Target, a bacterial peptide methionine sulfoxide reductase: MEWLTALNTYPHGYSEAWFDGRRYGVTRHRHVQGRAETFYAERLGGQDVISCNVYHTHVPLLKPCEMSAEKVIDFLIRSRPITTA

Starting antibody Fv: VH: EVQLQESGPSLVKPSQTLSLTCSVTGDSITNDAWSWIRKFPGNKLEYMGYINEDGGAEYHPSLKSRISITRDTSKNQHYLQLSSVTTEDTATYYCANSPRGYWGEGTLVTVSA VL: DIVLTQSPATLSVTPGDSVSLSCRASQSVIGILHWYQQKSHESPRLLIKYAKTLESGIPSRFSGSGSGTDFTLSINSVETEDFGMYFCQQRYIQFPTFGGGTKLEIK

This is the structural model for those sequences.
């Protein structure tokens, strides 16, 4: 699944990304020995939030937090991690 | 390194417009959003609003009728205007991108007759 | 607006003590809660981002915990340079807001 592949491009812990020409602070945390994750992103300096839980069951489940799954998936697929030298 | 510096008058009379400049060095202001934050006597902080990378601005609803945040990309500056000030607007004003840890030195503006 | 309530308002300690500062949100901010230090005549300094992530260059005696509505900043073995104001900030929804601050002062 495309969104899961995109999620796995993010390192665990804090990182940053570009989305729609805007910079986001991204947090990816694993729980329950990797069976669950939280993923959230905050637009740095502006106002926008991406938030979901991911459950790594037999069929991976993405559960958005107070937003549509479409919004979260769009972010995951179209964002670009920022590499700092 | 990114650096921010506020400038403008330190004394403004009631009913006038408070006008401040934030000068940014070390990066283009079109690469980030930039905000104004003020600290009142008694250490209360208020997030006033911000200007987007494309020049659009968003304001706290309580200030929306009297605040304007604009920019001049050729000077790499952004500006705060707060109209119809009262003594309750006396504060130290900062320009910032707070989640990135960028803060100016702050400038105290006193509103007094 | 989301109200952030910091307690205590003032915390008097001796250097070497370990302390915890509380920030409680009026509704969930998930993990989008940041901590700033402000010393007299200085600008705020980002300490902890996203509740738990230490900002680069901040001493390891600082740590953060919590999620949802209840957050804590901990300082293990306070040093003399740590005295000053501490503010929490949320940036989740309803425009960013700050807590009222905790003053950390020498006993």
């Amino acid at each position: 699944m495309e969104w899961l592949t995109a999620l796995n491009t993010y390192p665990h812990g804090y990182s940053e990304a570009w989305f729609d020409g805007r910079r986001y602070g991204v947090t990816r945390h694993r729980h329950v020995q990797g069976r669950a994750e939280t993923f959230y992103a905050e637009r740095l300096g502006g106002q926008d939030v991406i938030s979901c839980n991911v459950y790594h069951t037999h069929v991976p489940l993405l559960k958005p937090c107070e937003m549509s799954a479409e919004k979260v998936i769009d972010f995951l697929i179209r964002s670009r991690p920022i590499t700092t030298a | 390194e990114v650096q921010l510096q506020e400038s403008g008058p330190s004394l403004v009379k009631p009913s006038q417009t408070l006008s401040l400049t934030c000068s940014v060095t070390g990066d283009s202001i079109t690469n980030d959003a930039w905000s104004w934050i003020r600290k009142f006597p008694g250490n209360k902080l208020e997030y006033m609003g911000y200007i987007n990378e494309d020049g659009g601005a968003e304001y706290h609803p309580s200030l929306k009728s009297r605040i304007s945040i604009t920019r001049d990309t050729s000077k790499n500056q952004h500006y705060l205007q707060l109209s119809s000030v009262t003594t309750e607007d006396t504060a130290t004003y900062y320009c910032a991108n707070s989640p990135r840890g960028y803060w100016g030195e702050g400038t105290l503006v006193t509103v007094s007759a | 607006d989301i109200v952030l309530t910091q307690s205590p308002a003032t915390l008097s300690v001796t250097p070497g003590d370990s302390v915890s500062l509380s920030c409680r949100a009026s509704q969930s901010v998930i993990g989008i809660l940041h901590w700033y230090q402000q010393k007299s005549h200085e600008s705020p300094r980002l300490l902890i981002k996203y509740a738990k992530t230490l900002e680069s260059g901040i001493p390891s005696r600082f740590s953060g915990s919590g999620s949802g509505t209840d957050f804590t900043l901990s300082i293990n073995s306070v040093e003399t340079e740590d005295f000053g104001m501490y503010f929490c900030q949320q940036r989740y929804i309803q425009f960013p807001t700050f807590g009222g601050g905790t003053k950390l002062e020498i006993k």

The site lay on the target's β-strands and adjoining loops. The heavy chain faced target Arg22, Arg23, Arg43 and the stretch from Leu44 to Gln47, while the light chain covered target Tyr14, Tyr40, Glu42, Val49 and Glu66. Residues are numbered sequentially along each chain. All structures, and every verdict on binding, came from computation rather than measurement.

Round 1 made light-chain Ile30Lys, Gly31Lys, Tyr92His and Phe95Ser. Ile30 had rested on target Tyr40, which Gly31 grazed; Tyr92 had touched target Val49 and hydrogen-bonded to Glu66; Phe95 had brushed target Gln47. For predicted binding, the set was very harmful. No reliable pose emerged, so no edit could be singled out, though trading nonpolar surface for polar groups may have hurt.

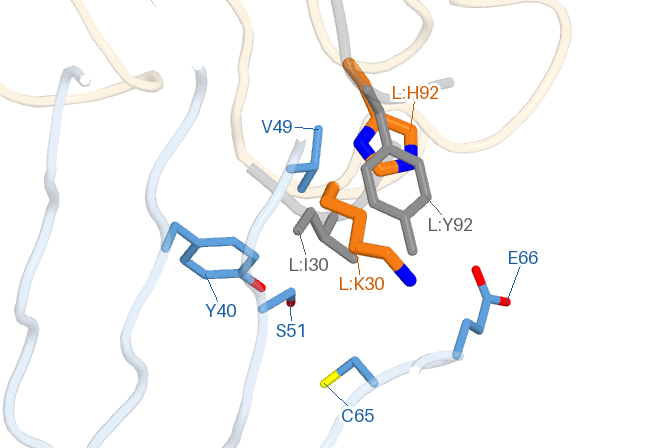
Light-chain Tyr92His and Ile30Lys near target Tyr40, Val49 and Glu66, with old side chains gray, new ones orange and target residues blue. Throughout, dashed lines are the polar contacts of just the one model drawn; only those that persist from model to model count as bonds in the text.

Round 2 combined heavy-chain Tyr50Lys with light-chain Tyr50His, Thr53Ile and Tyr92Ser. Heavy-chain Tyr50 had lain against target Gly46 and Gln47, and light-chain Tyr50 against target Tyr14, Gly25, Tyr40 and Glu42. Thr53 had touched target Tyr14, and Tyr92 target Val49 and Glu66. The variant was predicted to bind far less tightly than the running best. It could not be placed with confidence, perhaps because so many contacts changed together.

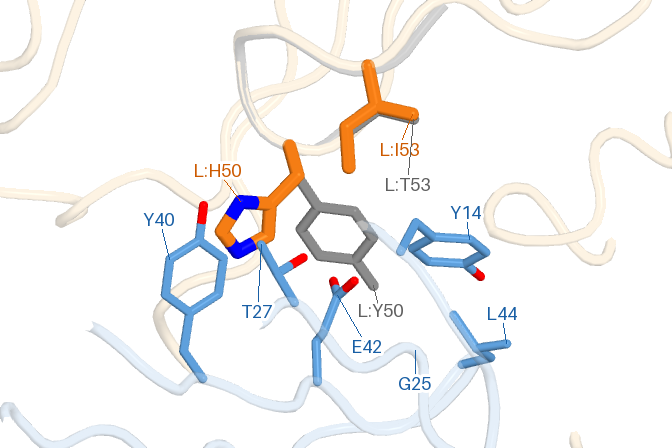
Light-chain Tyr50His and Thr53Ile, overlaid on the earlier pose near target Tyr14, Tyr40 and Glu42.

Round 3 tried heavy-chain Asp32Tyr, where the aspartate had only grazed target Arg23. Computed against the running best, the outcome was positive for binding, and the edit was kept. The tyrosine lay against target Glu16, Arg23 and Leu44 and hydrogen-bonded to Glu16 and Arg23. Heavy-chain Arg100 also lost its like-charge encounter with target Arg23. The longer, hydroxyl-tipped side chain probably helped by reaching unused surface in this pose.

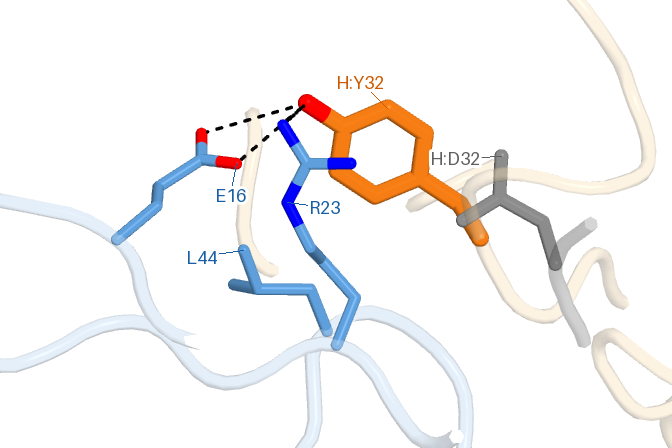
Heavy-chain Asp32Tyr beside target Glu16, Arg23 and Leu44.

Round 4 paired light-chain Ser28Lys and Gly31Tyr. Ser28 had hydrogen-bonded to target Glu66, and Gly31 had skimmed target Tyr40. The pair was favorable for modelled binding and joined the running best. Lys28 formed a salt bridge with target Glu66, while Tyr31 leaned on target Tyr40 and hydrogen-bonded to Ser51. Either the charge pairing or the ring contact could have supplied the gain.

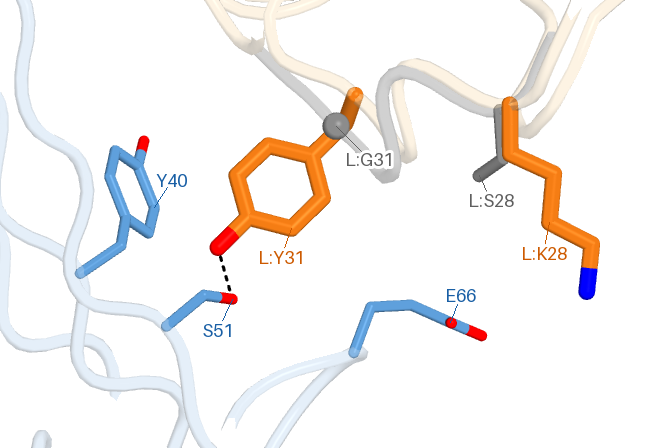
Light-chain Gly31Tyr and Ser28Lys with target Tyr40, Ser51 and Glu66.

Round 5 tested light-chain Tyr50Gln. The tyrosine had lain against target Tyr40 and Glu42, hydrogen-bonding to the latter. For predicted binding, the edit was harmful and was set aside. Glutamine kept the hydrogen bond and the Tyr40 contact, but neither it nor light-chain Arg91 now nestled against target Glu42. In this background, the slimmer side chain seemingly loosened the fit.

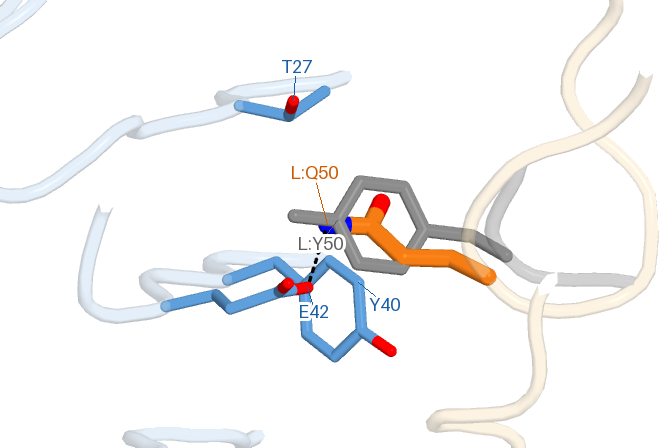
Light-chain Tyr50Gln among target Thr27, Tyr40 and Glu42.

Round 6 made heavy-chain Tyr32Asp and Glu53Thr with light-chain Lys28Ser and Tyr31Ile. Tyr32 had engaged target Glu16, Arg23 and Leu44, and Glu53 had formed salt bridges with target Arg22 and Arg43. Lys28 had paired with target Glu66, and Tyr31 with target Tyr40 and Ser51. The variant was expected to bind much less tightly than the running best. Its placement was uncertain; removing an acid from beside the target arginines was one plausible cause.

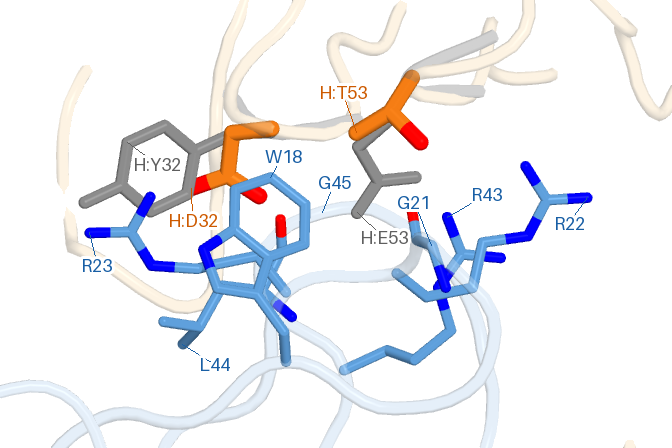
Heavy-chain Glu53Thr and Tyr32Asp, overlaid on the earlier pose near target Arg22, Arg23 and Arg43.

Round 7 combined heavy-chain Tyr32Asp and Tyr50Leu with light-chain Tyr31Gly and Tyr50Gln. On the heavy chain, Tyr32 had met target Glu16, Arg23 and Leu44, and Tyr50 target Gly46. On the light chain, Tyr31 had met target Tyr40 and Ser51, and Tyr50 target Tyr40 and Glu42. Against the running best, the computed outcome was positive for binding, and all four edits were carried forward alongside light-chain Lys28.

The pose shifted. Gln50 now touched target Tyr14 and Tyr40 and hydrogen-bonded to Thr27, Glu42 and the backbone of Gly25 and Thr27. Leu50 rested on target Gln47, while Asp32 and Gly31 made only glancing contact. Heavy-chain Glu58 and Asn97 gained hydrogen bonds to target Gln47 and the Gly45 backbone, respectively. Shedding bulky rings may have let the antibody settle differently, giving the glutamine partners it had lacked in round 5, but no edit could be credited alone.

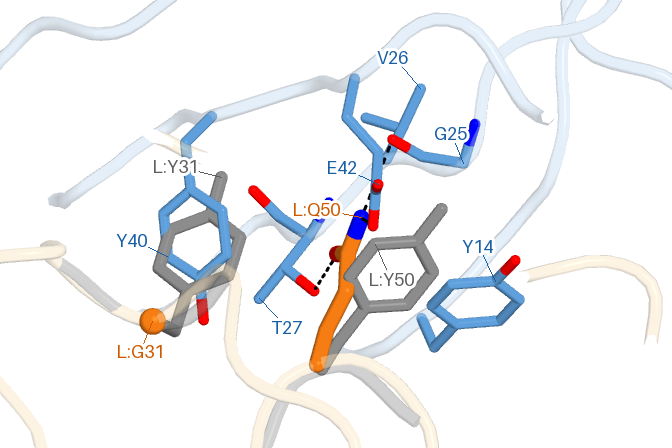
Light-chain Tyr50Gln and Tyr31Gly near target Tyr14, Thr27, Tyr40 and Glu42, with the old binder overlaid on the new pose.

Round 8 tried heavy-chain Asn52Thr, where the asparagine had hydrogen-bonded to target Arg43. The edit was unfavorable for predicted binding and was dropped. Threonine scarcely reached the arginine, and heavy-chain Asn97 lost its bonds to the backbone of target Leu44 and Gly45. The asparagine's amide probably had the reach and geometry to steady this region.

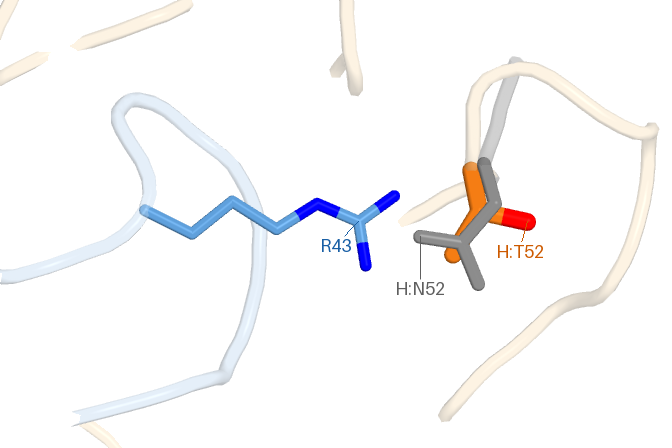
Heavy-chain Asn52Thr next to target Arg43.

Round 9 made heavy-chain Leu50Tyr, Glu53Thr and Asp54Glu with light-chain Gly31Ile. Leu50 had touched target Gln47, and Glu53 had paired with target Arg22 and Arg43. Asp54 and Gly31 had just brushed target Arg22 and Tyr40, respectively. For modelled binding, the combination was severely harmful. No dependable pose resulted. As in round 6, suspicion fell on losing Glu53, though the added bulk might also have interfered.

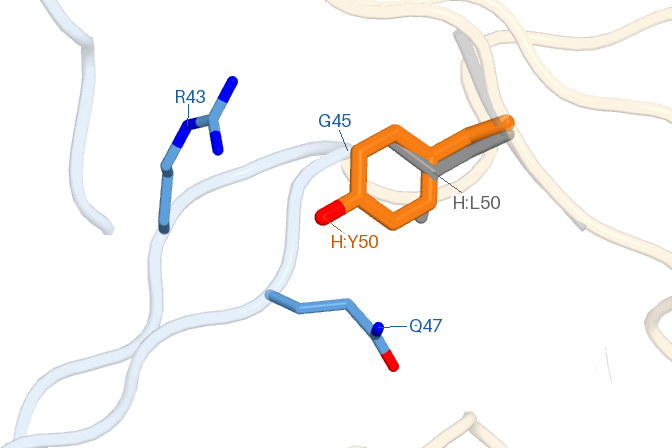
Heavy-chain Leu50Tyr, overlaid on the earlier pose near target Arg43, Gly45 and Gln47.

Round 10 combined heavy-chain Ala33His with light-chain Ile32Tyr, Arg91Thr and Tyr92Phe. Ala33 had touched target Gly45, and Ile32 target Tyr40, Glu42 and Val49. Arg91 had formed a salt bridge with target Glu42 and bonded to the Arg43 and Gly46 backbone; Tyr92 had bonded to target Cys65 and Glu66. The variant was predicted to bind far more weakly than the running best.

In a shifted pose, His33 and Tyr32 gained hydrogen bonds to the target backbone. However, Thr91 kept only a hydrogen bond to target Glu42, Phe92 only its contact with target Val49, and heavy-chain Glu53 parted from target Arg43. The new bonds apparently could not repay these losses.

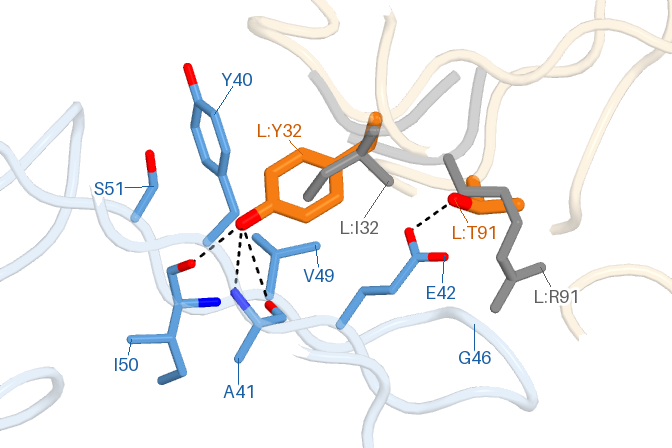
Light-chain Ile32Tyr and Arg91Thr near target Tyr40, Ala41, Glu42 and Val49.

Round 11 made light-chain Lys52Gln, Thr53Leu, Tyr92Ile and Phe95Thr. Lys52 had grazed target His29, Thr53 had touched target Tyr14, and Phe95 target Gln47; Tyr92 had engaged target Val49, Cys65 and Glu66. The computed outcome was strongly negative for binding relative to the running best. The pose was unresolved, though losing the tyrosine's hydrogen-bonding hydroxyl was a possible contributor.

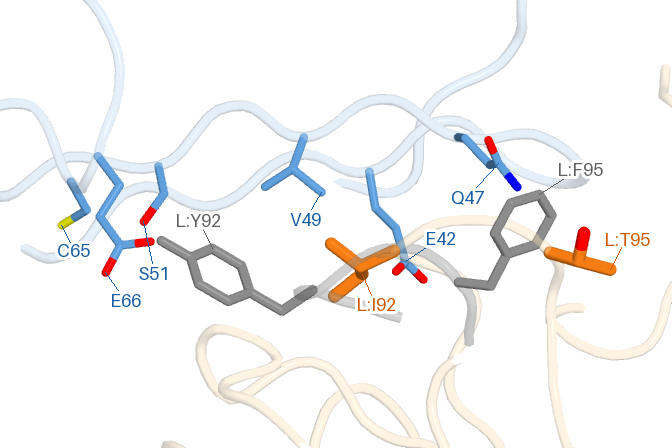
Light-chain Tyr92Ile and Phe95Thr near target Gln47, Val49, Cys65 and Glu66.

Round 12 tested light-chain Arg91Tyr alone. The arginine had linked target Glu42 with the backbone of Arg43 and Gly46. The edit was highly unfavorable for predicted binding. No convincing pose remained. A neutral ring can supply neither arginine's charge nor its spread of hydrogen-bond donors, which likely explained the loss.

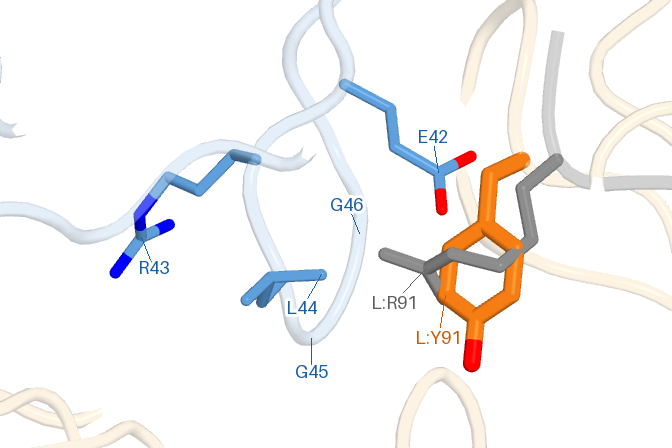
Light-chain Arg91Tyr facing target Glu42, Arg43 and Gly46.

Round 13 combined heavy-chain Glu53Asp and Arg100Glu with light-chain Arg91Glu and Phe95Val. Glu53 had paired with target Arg22 and Arg43, and Arg100 had touched target Leu44 and the like-charged Arg23. Arg91 had held target Glu42, and Phe95 had rested on target Gln47. For predicted binding, the set was very harmful. The model could not settle on a pose. Glu91 would probably repel target Glu42, masking any benefit from reversing the charge of Arg100.

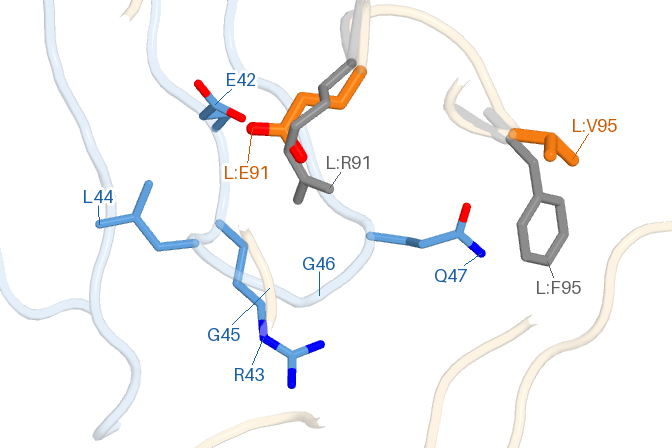
Light-chain Arg91Glu and Phe95Val, overlaid on the earlier pose near target Glu42 and Gln47.

Round 14 made heavy-chain Asp32Glu, Leu50Val and Asn52Lys with light-chain Arg91Val. Asp32 had skimmed target Leu44, Leu50 had touched target Gln47, Asn52 had bonded to target Arg43, and Arg91 to target Glu42 and the nearby backbone. The variant was expected to bind much less tightly than the running best. Each new side chain made only marginal contact. Losing Arg91 and Asn52, each costly to replace in earlier single edits, was the likeliest reason.

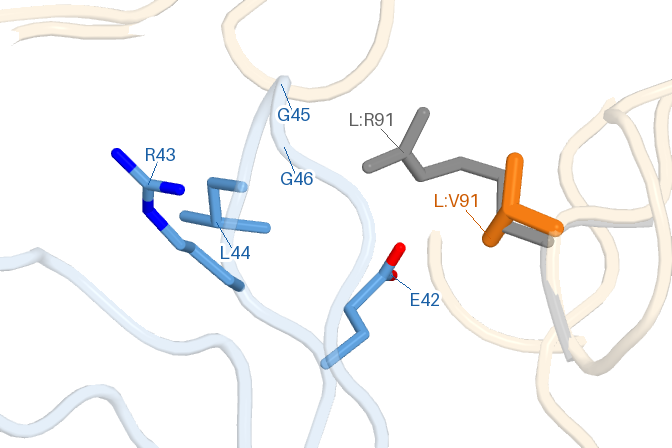
Light-chain Arg91Val facing target Glu42, Arg43 and Gly46.

Round 15 combined heavy-chain Leu50Ser with light-chain Gly31Thr, His34Val and Lys52Ser. Leu50 had touched target Gln47 and His34 had hydrogen-bonded to target Glu42, while Gly31 and Lys52 had grazed target Tyr40 and His29, respectively. Against the running best, the computed outcome was sharply negative for binding. The pose moved, and the new residues made little or no contact. Heavy-chain Glu58 and Asn97 lost their bonds to target Gln47, Leu44 and Gly45, suggesting a weakened hold on that stretch.

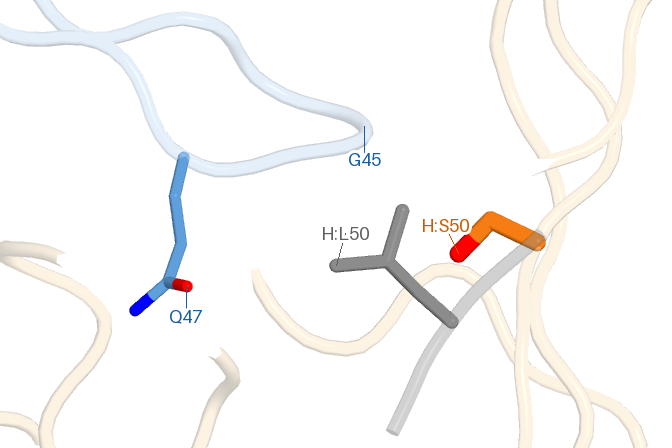
Heavy-chain Leu50Ser near target Gly45 and Gln47.

Round 16 paired light-chain His34Arg and Lys49Met. His34 had hydrogen-bonded to target Glu42, and Lys49 had lain against target Tyr14. The pair was strongly unfavorable for modelled binding. Arg34 gained a salt bridge with target Glu42 and Met49 kept the Tyr14 contact. Yet heavy-chain Leu50 left target Gln47, and heavy-chain Asn97 lost its backbone partners. The longer arginine may have crowded the interface, although the edited residues' own contacts did not explain the decline.

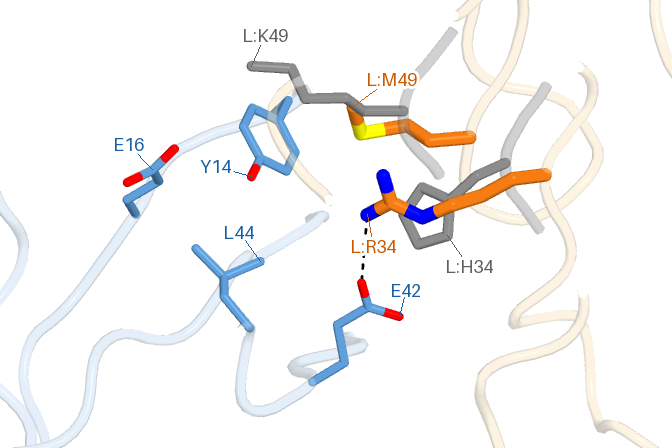
Light-chain Lys49Met and His34Arg near target Tyr14, Glu16 and Glu42.

The best design overall came from round 7. It differed from the start by heavy-chain Tyr50Leu and light-chain Ser28Lys and Tyr50Gln, and was predicted to bind far better, with a confidently modelled interface. Lys28 was inherited, but its salt bridge was not among the final contacts.

Final design: VH: EVQLQESGPSLVKPSQTLSLTCSVTGDSITNDAWSWIRKFPGNKLEYMGLINEDGGAEYHPSLKSRISITRDTSKNQHYLQLSSVTTEDTATYYCANSPRGYWGEGTLVTVSA VL: DIVLTQSPATLSVTPGDSVSLSCRASQKVIGILHWYQQKSHESPRLLIKQAKTLESGIPSRFSGSGSGTDFTLSINSVETEDFGMYFCQQRYIQFPTFGGGTKLEIK

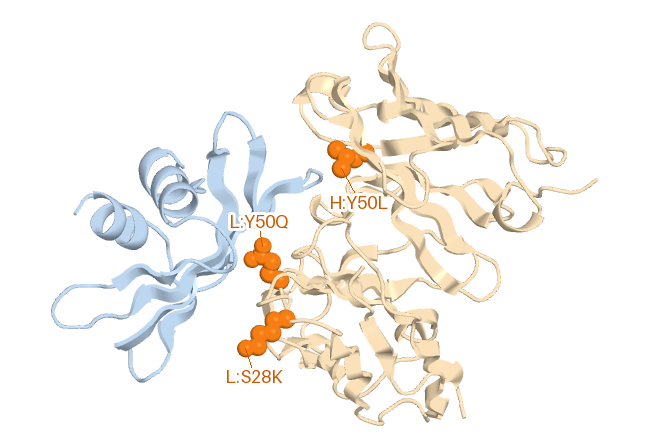
The final complex, with the target pale blue, the binder pale orange and side chains that differ from the start as orange spheres.

The predictions favored surrounding target Glu42 with light-chain Arg91, His34 and Gln50. The evidence was clearest for arginine at position 91, which offered both a positive charge and donors for the target backbone. Opposite target Arg22 and Arg43, they favored acidic heavy-chain Glu53 and the amide of Asn52, though only the latter was tested alone. Target Leu44 to Gln47 was held by heavy-chain Ala33, Leu50 and Pro99, with hydrogen bonds from Asn97 and Glu58. Light-chain Ile30 and Ile32 gave nonpolar cover to target Tyr40, and light-chain Tyr92 offered a ring to target Val49 and a hydroxyl toward Cys65 and Glu66.

The models argued against replacing light-chain Arg91 or heavy-chain Asn52, and more tentatively against changing heavy-chain Glu53 or light-chain His34 and Tyr92. Tyrosines at heavy-chain 32 and light-chain 31 suited one pose but were dispensable in another, and light-chain Gln50 featured in a gain only with accompanying edits. Above all, the predictions favored preserving the polar network from target Glu42 to Gln47 over adding contacts at its expense.